# Editing a minibinder against an SRPBCC domain-containing protein

The target is an SRPBCC domain-containing protein from Bacteroidota.

Target sequence: MRYKLYREQQLTCDMDTAWAFFSSPMNLSEITPKDMGFVVTSDCDQQEIFEGMIIDYLVSPILRFPLKWKTKITQVEKNKSFTDFQLKGPYAYWNHFHEFIPNENGVLMKDRVDYELPLGILGTIAHGIFVKRKLERIFDYRHQVLEKLFNQTQN

Starting binder: NEEEREERRKKYEKELAAIQAFLRYLNFAIRYLEKYGEGEYAFMTLSEAKLMRAITKFFIRLAKRLLAQ

The two are predicted to dock like this:
């Protein structure tokens, strides 16, 4: 079963600021909840993403047992979009398209995630019980942090 | 044919092993949550974990019954 998650967020900044933030893999940990145990483990400090770049992470979806998550940046269009794709990890499929659209208020950021869960029918049940809710909460946290970082509103 | 049946059986046994690994993680998660509580961003709540454990146990029993036939 292939699921979709879509989010939009208006950022009050110029494109160079938005791109510099999101094109640095090390910044992903700042917008991911800390209880996820999300740690970038590949040597990408101070690096901007590029097509073919491999990024390794540890994530702890079951409390204290970190799992390896390996992704590849499969598409980069500077100041416009990039895509990360799971090579190996907790999903059966993961593709995350990031898009940045300049407008009169700054930059409109879009996230489009396509994902599948392992374990067949049991994975479908797990999606309904907790996985969808957890992913939504991760993106809600991301939204809140980005509001503080870029918009400085308390809405 | 026998080659196709054996490949299907090996795939099914691999899937069962993965489901059993998930049950082991659920048992650990439940013990942890009962002892230390749910953090602000816990991966799943205690009731979610217990529900998933019951469902996972059911699938394991069904799979074992089908493999025994």
């Amino acid at each position: 079963m292939r699921y979709k998650l879509y989010r939009e967020q208006q950022l009050t900044c110029d494109m160079d600021t938005a791109w510099a933030f999101f094109s640095s893999p090390m910044n992903l940990s700042e917008i991911t909840p800390k209880d996820m145990g999300f740690v970038v483990t590949s040597d990408c400090d101070q690096q901007e993403i590029f097509e073919g770049m491999i990024i390794d992470y540890l994530v702890s979806p079951i409390l204290r047992f970190p799992l390896k998550w390996k992704t590849k940046i499969t598409q980069v269009e500077k100041n416009k979009s990039f895509t990360d794709f799971q090579l190996k990890g907790p999903y059966a499929y993961w593709n995350h398209f990031h898009e940045f659209i300049p407008n009169e208020n700054g930059v409109l950021m879009k996230d489009r995630v396509d994902y599948e869960l392992p374990l067949g029918i049991l994975g479908t049940i797990a999606h309904g019980i907790f996985v969808k809710r957890k992913l939504e909460r991760i993106f809600d946290y991301r939204h809140q942090v980005l509001e503080k970082l870029f918009n400085q509103t308390q809405n | 044919n026998e080659e196709e049946r054996e490949e299907r059986r090996k795939k099914y046994e691999k899937e069962l092993a993965a489901i059993q690994a998930f049950l082991r993680y659920l048992n650990f998660a439940i013990r942890y949550l009962e002892k230390y509580g749910e953090g602000e961003y816990a991966f799943m709540t205690l009731s979610e974990a217990k529900l998933m454990r019951a469902i996972t146990k059911f699938f394991i029993r069904l799979a074992k019954r089908l493999l025994a036939q």

Every structure and outcome here is a computed view of the interface, and none is a laboratory measurement.

## F28W and Y41T

In the binder, F28 on helix 1 rests against target F65. Loop residue Y41 lies against target P33, D35 and Y141, with backbone hydrogen bonds to D35 and K134. What happens when F28W enlarges one ring and Y41T removes the other?

The variant is computed to be unfavorable and is dropped. W28 shifts to target L63, while T41 only grazes target D35 and R137. Losing the tyrosine's broad packing surface is a plausible cause, though the tryptophan may contribute.

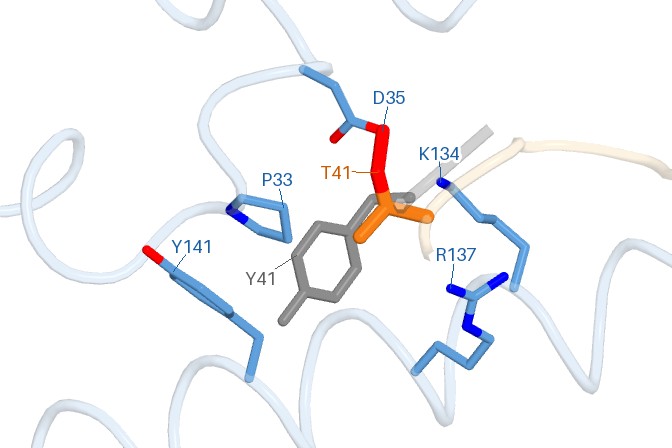
Y41T near target P33, D35, K134, R137 and Y141, with the old side chain gray, the new one orange and target residues blue. Throughout, dashed lines are the polar contacts of just the one model drawn; a bond that most other predictions lack is treated as absent in the text.

## F22P and Y25K

On helix 1, F22 contacts target L119 and L122, and Y25 contacts target I62 and F65. How does the binder respond to F22P and Y25K?

This pair is computed to be strongly unfavorable, and the parent sequence stands. No reliable bound arrangement emerges. Proline may disrupt the helix, and lysine puts a charge where a ring met hydrophobic side chains.

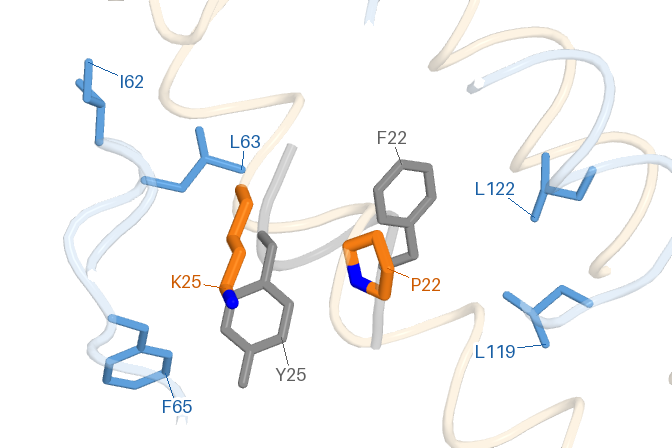
Y25K and F22P with target I62, L63, F65, L119 and L122.

## A42S and L51I

Loop residue A42 has a backbone hydrogen bond to target D35, and L51 on helix 2 leans on target I129. Do A42S and L51I make a difference?

The result is computed to be neutral, so neither is kept. S42 adds a backbone bond to target K134, and binder E40 and Y41 reach target R137, but I51 nearly loses I129. Small gains and losses may cancel.

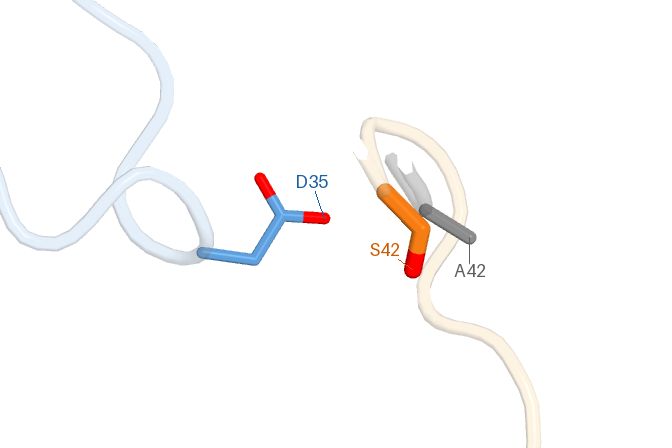
A42S beside target D35.

## F28A and G39L

Binder F28 touches target F65, whereas G39 in the loop has no consistent partner. What comes of moving bulk from helix to loop with F28A and G39L?

The move is computed to be favorable, and the variant becomes the parent sequence. A28 only brushes target L63, L39 settles against target D35, and binder E40 and Y41 engage target R137. The ring at 28 appears dispensable, and leucine may steady the loop, but their effects cannot be separated.

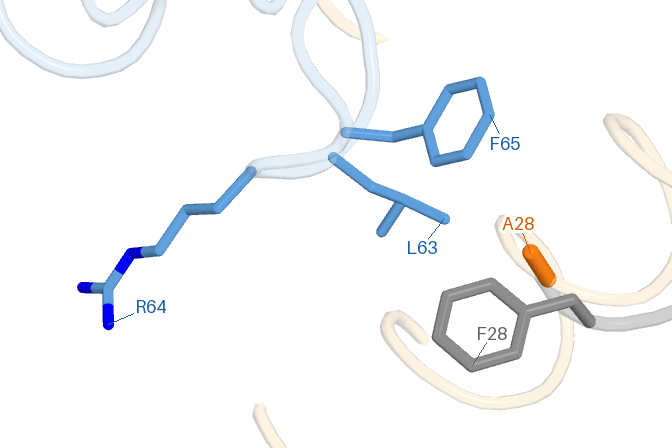
F28A with target L63, R64 and F65.

## I19Y and A42G

I19 on helix 1 meets target L122, and loop residue A42 now just skims target D35, I62 and K134. Where do I19Y and A42G lead?

Together they are computed to be favorable, and both enter the parent sequence. Y19 spans target L119 and L122, and G42 makes a backbone hydrogen bond to target K134, although binder F59 leaves L122. The ring may cover the leucines more fully, while glycine may let the loop fit more easily.

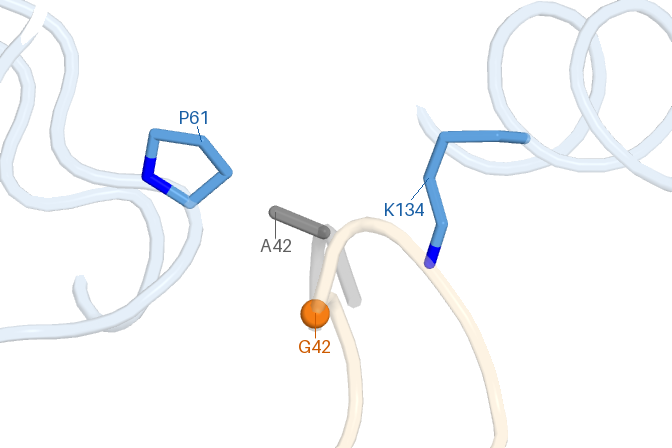
A42G near target P61 and K134, with the old binder laid onto the new pose.

## A18M and G42L

A18 on helix 1 scarcely reaches target L119, and G42 has its backbone bond to target K134. What do the larger side chains of A18M and G42L bring?

The variant is computed to be unfavorable and is set aside. Yet M18 now sits against L119, and L42 adds target P61 while keeping the bond. The contacts do not explain the loss, though the loop may prefer a small residue at 42.

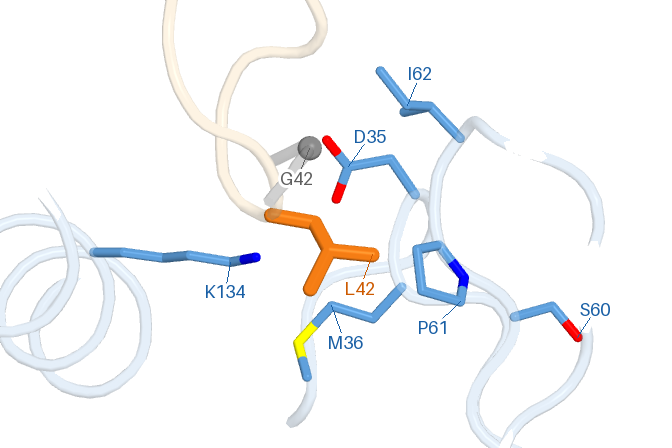
G42L among target D35, M36, S60, P61, I62 and K134.

## E48S and I55L

On helix 2, E48 lies across target I129 and F130 and forms a salt bridge with R133. Binder I55 touches target I125. How do E48S and I55L fare?

They are computed to be strongly unfavorable, leaving the parent sequence unchanged. Both new residues make only glancing contacts, the salt bridge disappears, and binder M52 loses I129. Serine lacks glutamate's reach and charge, a likely cost, although leucine's different branching could also matter.

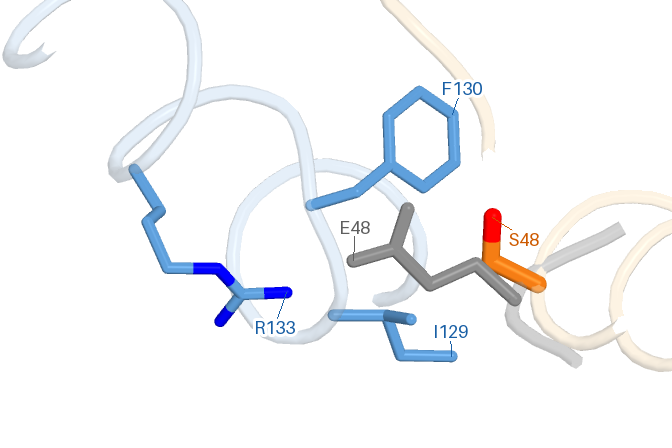
E48S facing target I129, F130 and R133.

## Y25W and M52V

Binder Y25 now contacts target I62, while M52 on helix 2 nestles among target L122, A126, I129 and F130. What follows from Y25W and M52V?

This variant is computed to be strongly unfavorable and is discarded. W25 still meets I62, but V52 retains only I129 and F130. Short, branched valine probably cannot fill the space that flexible methionine occupies, and the bulk of tryptophan may add a penalty.

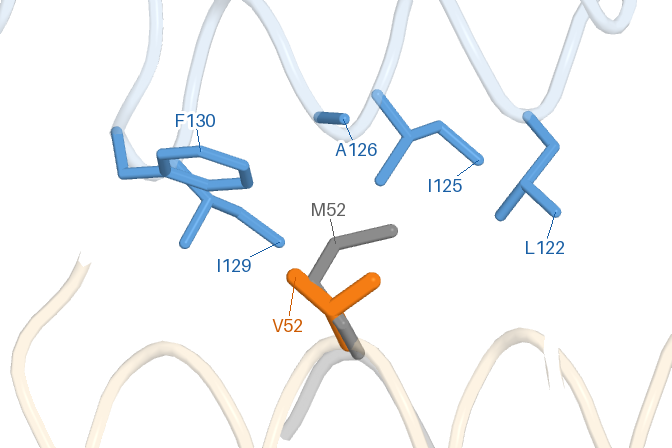
M52V with target L122, I125, A126, I129 and F130.

## M44P and A63T

Loop residue M44 rests on target F130, and A63 on helix 2 makes no lasting contact. Do M44P and A63T shift the balance?

Their joint effect is computed to be neutral, and the parent sequence stays. P44 keeps F130, and T63 remains without a partner. Binder M52 gains target I125, perhaps offsetting the contacts that binder Y41 and F43 give up.

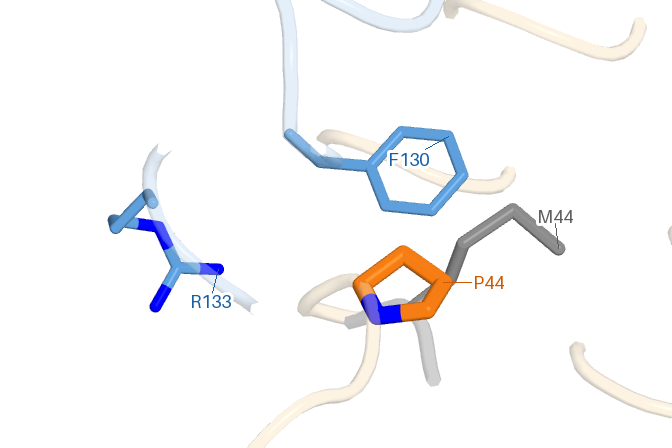
M44P beside target F130 and R133.

## F43D and L51E

F43 in the loop touches target P61 and F130, and binder L51 touches target I129. What if F43D and L51E make both positions acidic?

The change is computed to be neutral and is not adopted. D43 contacts target P61 and I62, with a salt bridge to K134 and a backbone bond to R133. E51 still lies on I129. The gains may be balanced by the loss of the loop's backbone bonds to K134 and by binder E40 approaching the like charge of target D35.

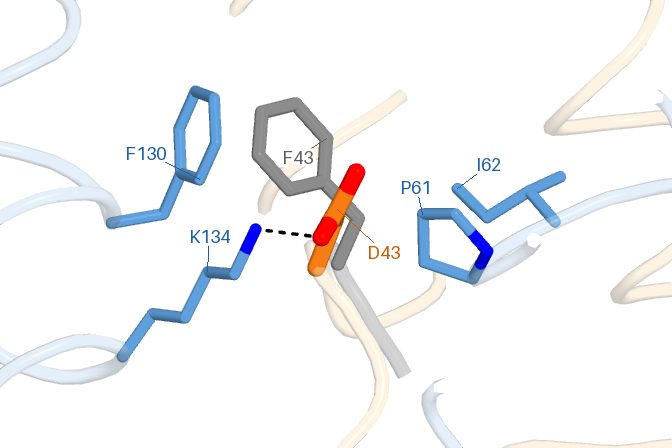
F43D with target P61, I62, F130 and K134.

## E40H and E48V

Loop residue E40 makes backbone hydrogen bonds to target D35 and R137. Binder E48 pairs with target R133 while covering I129 and F130. What happens when E40H and E48V replace both acids?

The outcome is computed to be strongly unfavorable, and neither edit survives. The binder cannot be placed with confidence, so there are no new contacts to read. Valine's inability to form the salt bridge is one reasonable suspect.

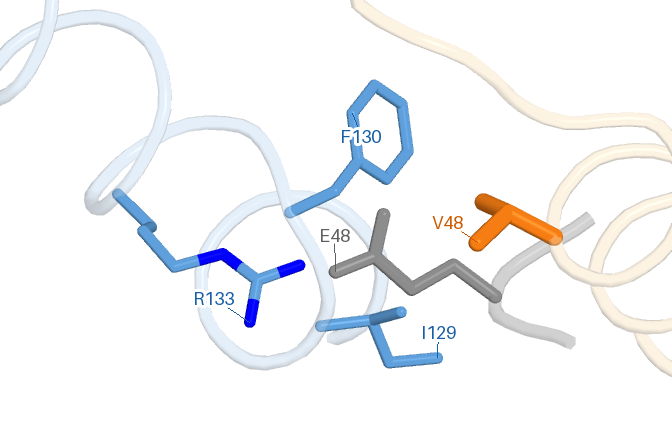
E48V with target I129, F130 and R133.

## Y25F and F43I

Binder Y25 sits against target I62, and binder F43 against target P61 and F130. What is the effect of trimming them with Y25F and F43I?

The variant is computed to be favorable and takes over as the parent sequence. F25 reaches P61 as well as I62, and I43 keeps both partners. Shedding the hydroxyl may suit this nonpolar patch, though the credit could belong to either edit.

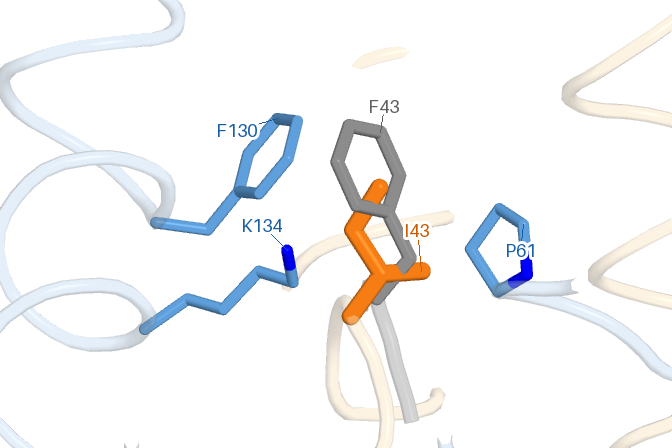
F43I near target P61, F130 and K134.

## A29W and I55W

A29 on helix 1 meets target I62, and I55 on helix 2 meets target I125. How does the interface take two tryptophans, A29W and I55W?

The pair is computed to be neutral and is left behind. W29 adds target P61, W55 keeps I125, and binder M52 and F59 gain packing. However, binder Y32 loses target L63, and binder R31 nears the like charge of target R64, possibly cancelling the benefit.

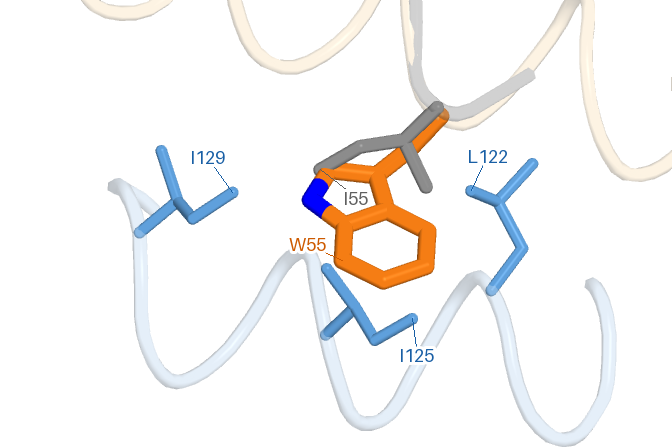
I55W with target L122, I125 and I129.

## F25Y and E40L

Binder F25 covers target P61 and I62, while binder E40 has backbone bonds to target D35 and R137. What results from combining F25Y with E40L?

The combination is computed to be unfavorable, so the parent sequence holds. Y25 loses P61, whereas L40 preserves both bonds. This fits a preference for phenylalanine at 25, although removing a negative charge near R137 might also hurt.

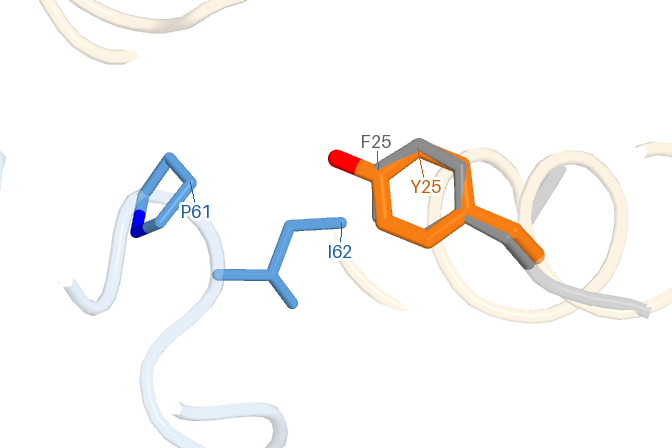
F25Y beside target P61 and I62.

## Y41K and E48D

Binder Y41 lies against target P33, D35 and Y141, and binder E48 engages target I129, F130 and R133. What should we expect from Y41K and E48D?

These edits are computed to be strongly unfavorable and are rejected. K41 has only a backbone bond to target R137, and binder L39 and E40 lose their contacts. D48 keeps the salt bridge but loses F130. The tyrosine may organize the loop, and charge alone may be insufficient at 48.

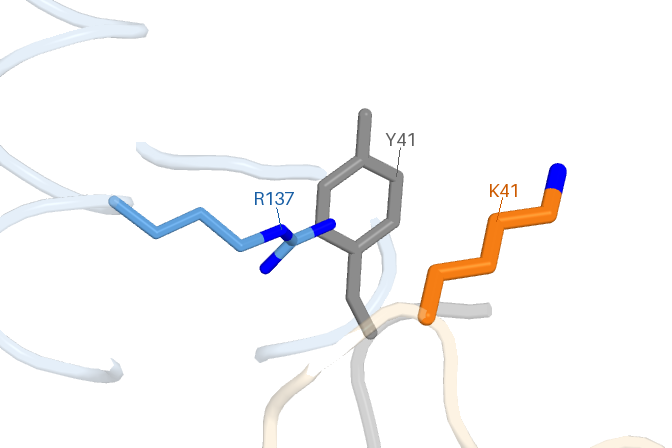
Y41K near target R137, with the old binder laid onto the new pose.

## L39K and E48F

Binder L39 rests on target D35, and binder E48 spans target I129, F130 and R133. How does the design fare if L39K offers the aspartate a positive charge and E48F offers the hydrophobic pair a ring?

It is computed to be strongly unfavorable, and the parent sequence remains. No dependable complex is predicted. The result fits a need for glutamate at 48, though every replacement there comes with a second edit.

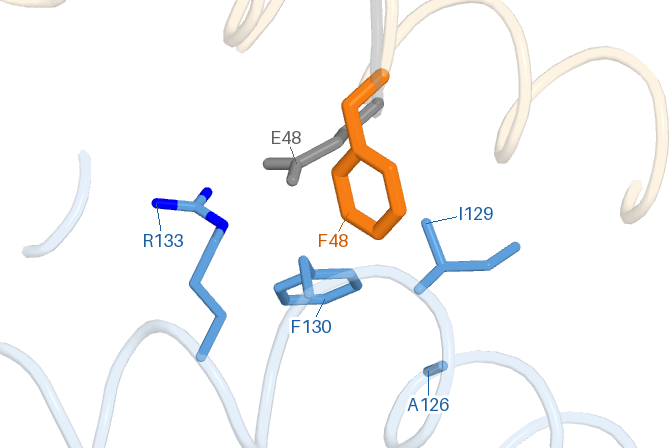
E48F with target A126, I129, F130 and R133, the variant laid onto the earlier design's pose.

## I19Y, Y25F, F28A, G39L, A42G and F43I

The best design carries these six edits. It is computed to be strongly favorable relative to the start, with a confidently predicted interface.

Final binder: NEEEREERRKKYEKELAAYQAFLRFLNAAIRYLEKYGELEYGIMTLSEAKLMRAITKFFIRLAKRLLAQ

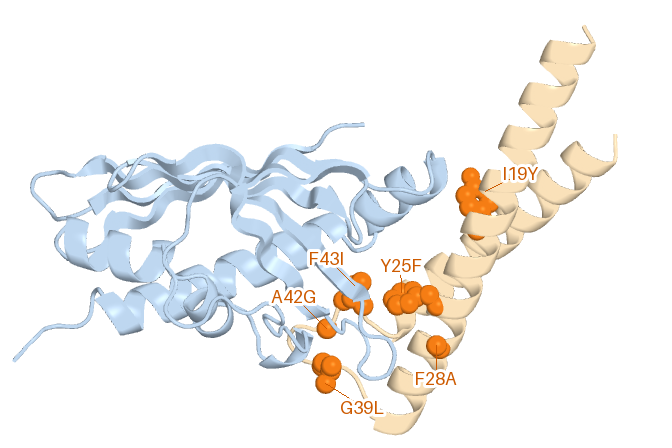
The final complex, with the target pale blue, the binder pale orange and side chains that differ from the start as orange spheres.

So what does this target want? Allowing for the paired edits, the predictions favor two largely hydrophobic helical faces joined by a closely fitted loop. On helix 1, aromatic Y19 and F22 cover target L119 and L122, F25 covers target P61 and I62, and alanine suffices at 28. On helix 2, they favor long, flexible M52 among target L122, A126, I129 and F130, along with E48, which combines packing with a salt bridge to target R133.

In the loop, they favor leucine at 39, tyrosine at 41, glycine at 42 and isoleucine at 43, with backbone hydrogen bonds to target D35 and R137. Binder positions 44, 51 and 63 appear more tolerant.

The predictions argue against replacing binder E48 or Y41, shortening M52, putting bulk at 42, or bringing proline and charge into the aromatic face of helix 1. Extra contacts alone do not ensure a better predicted binder.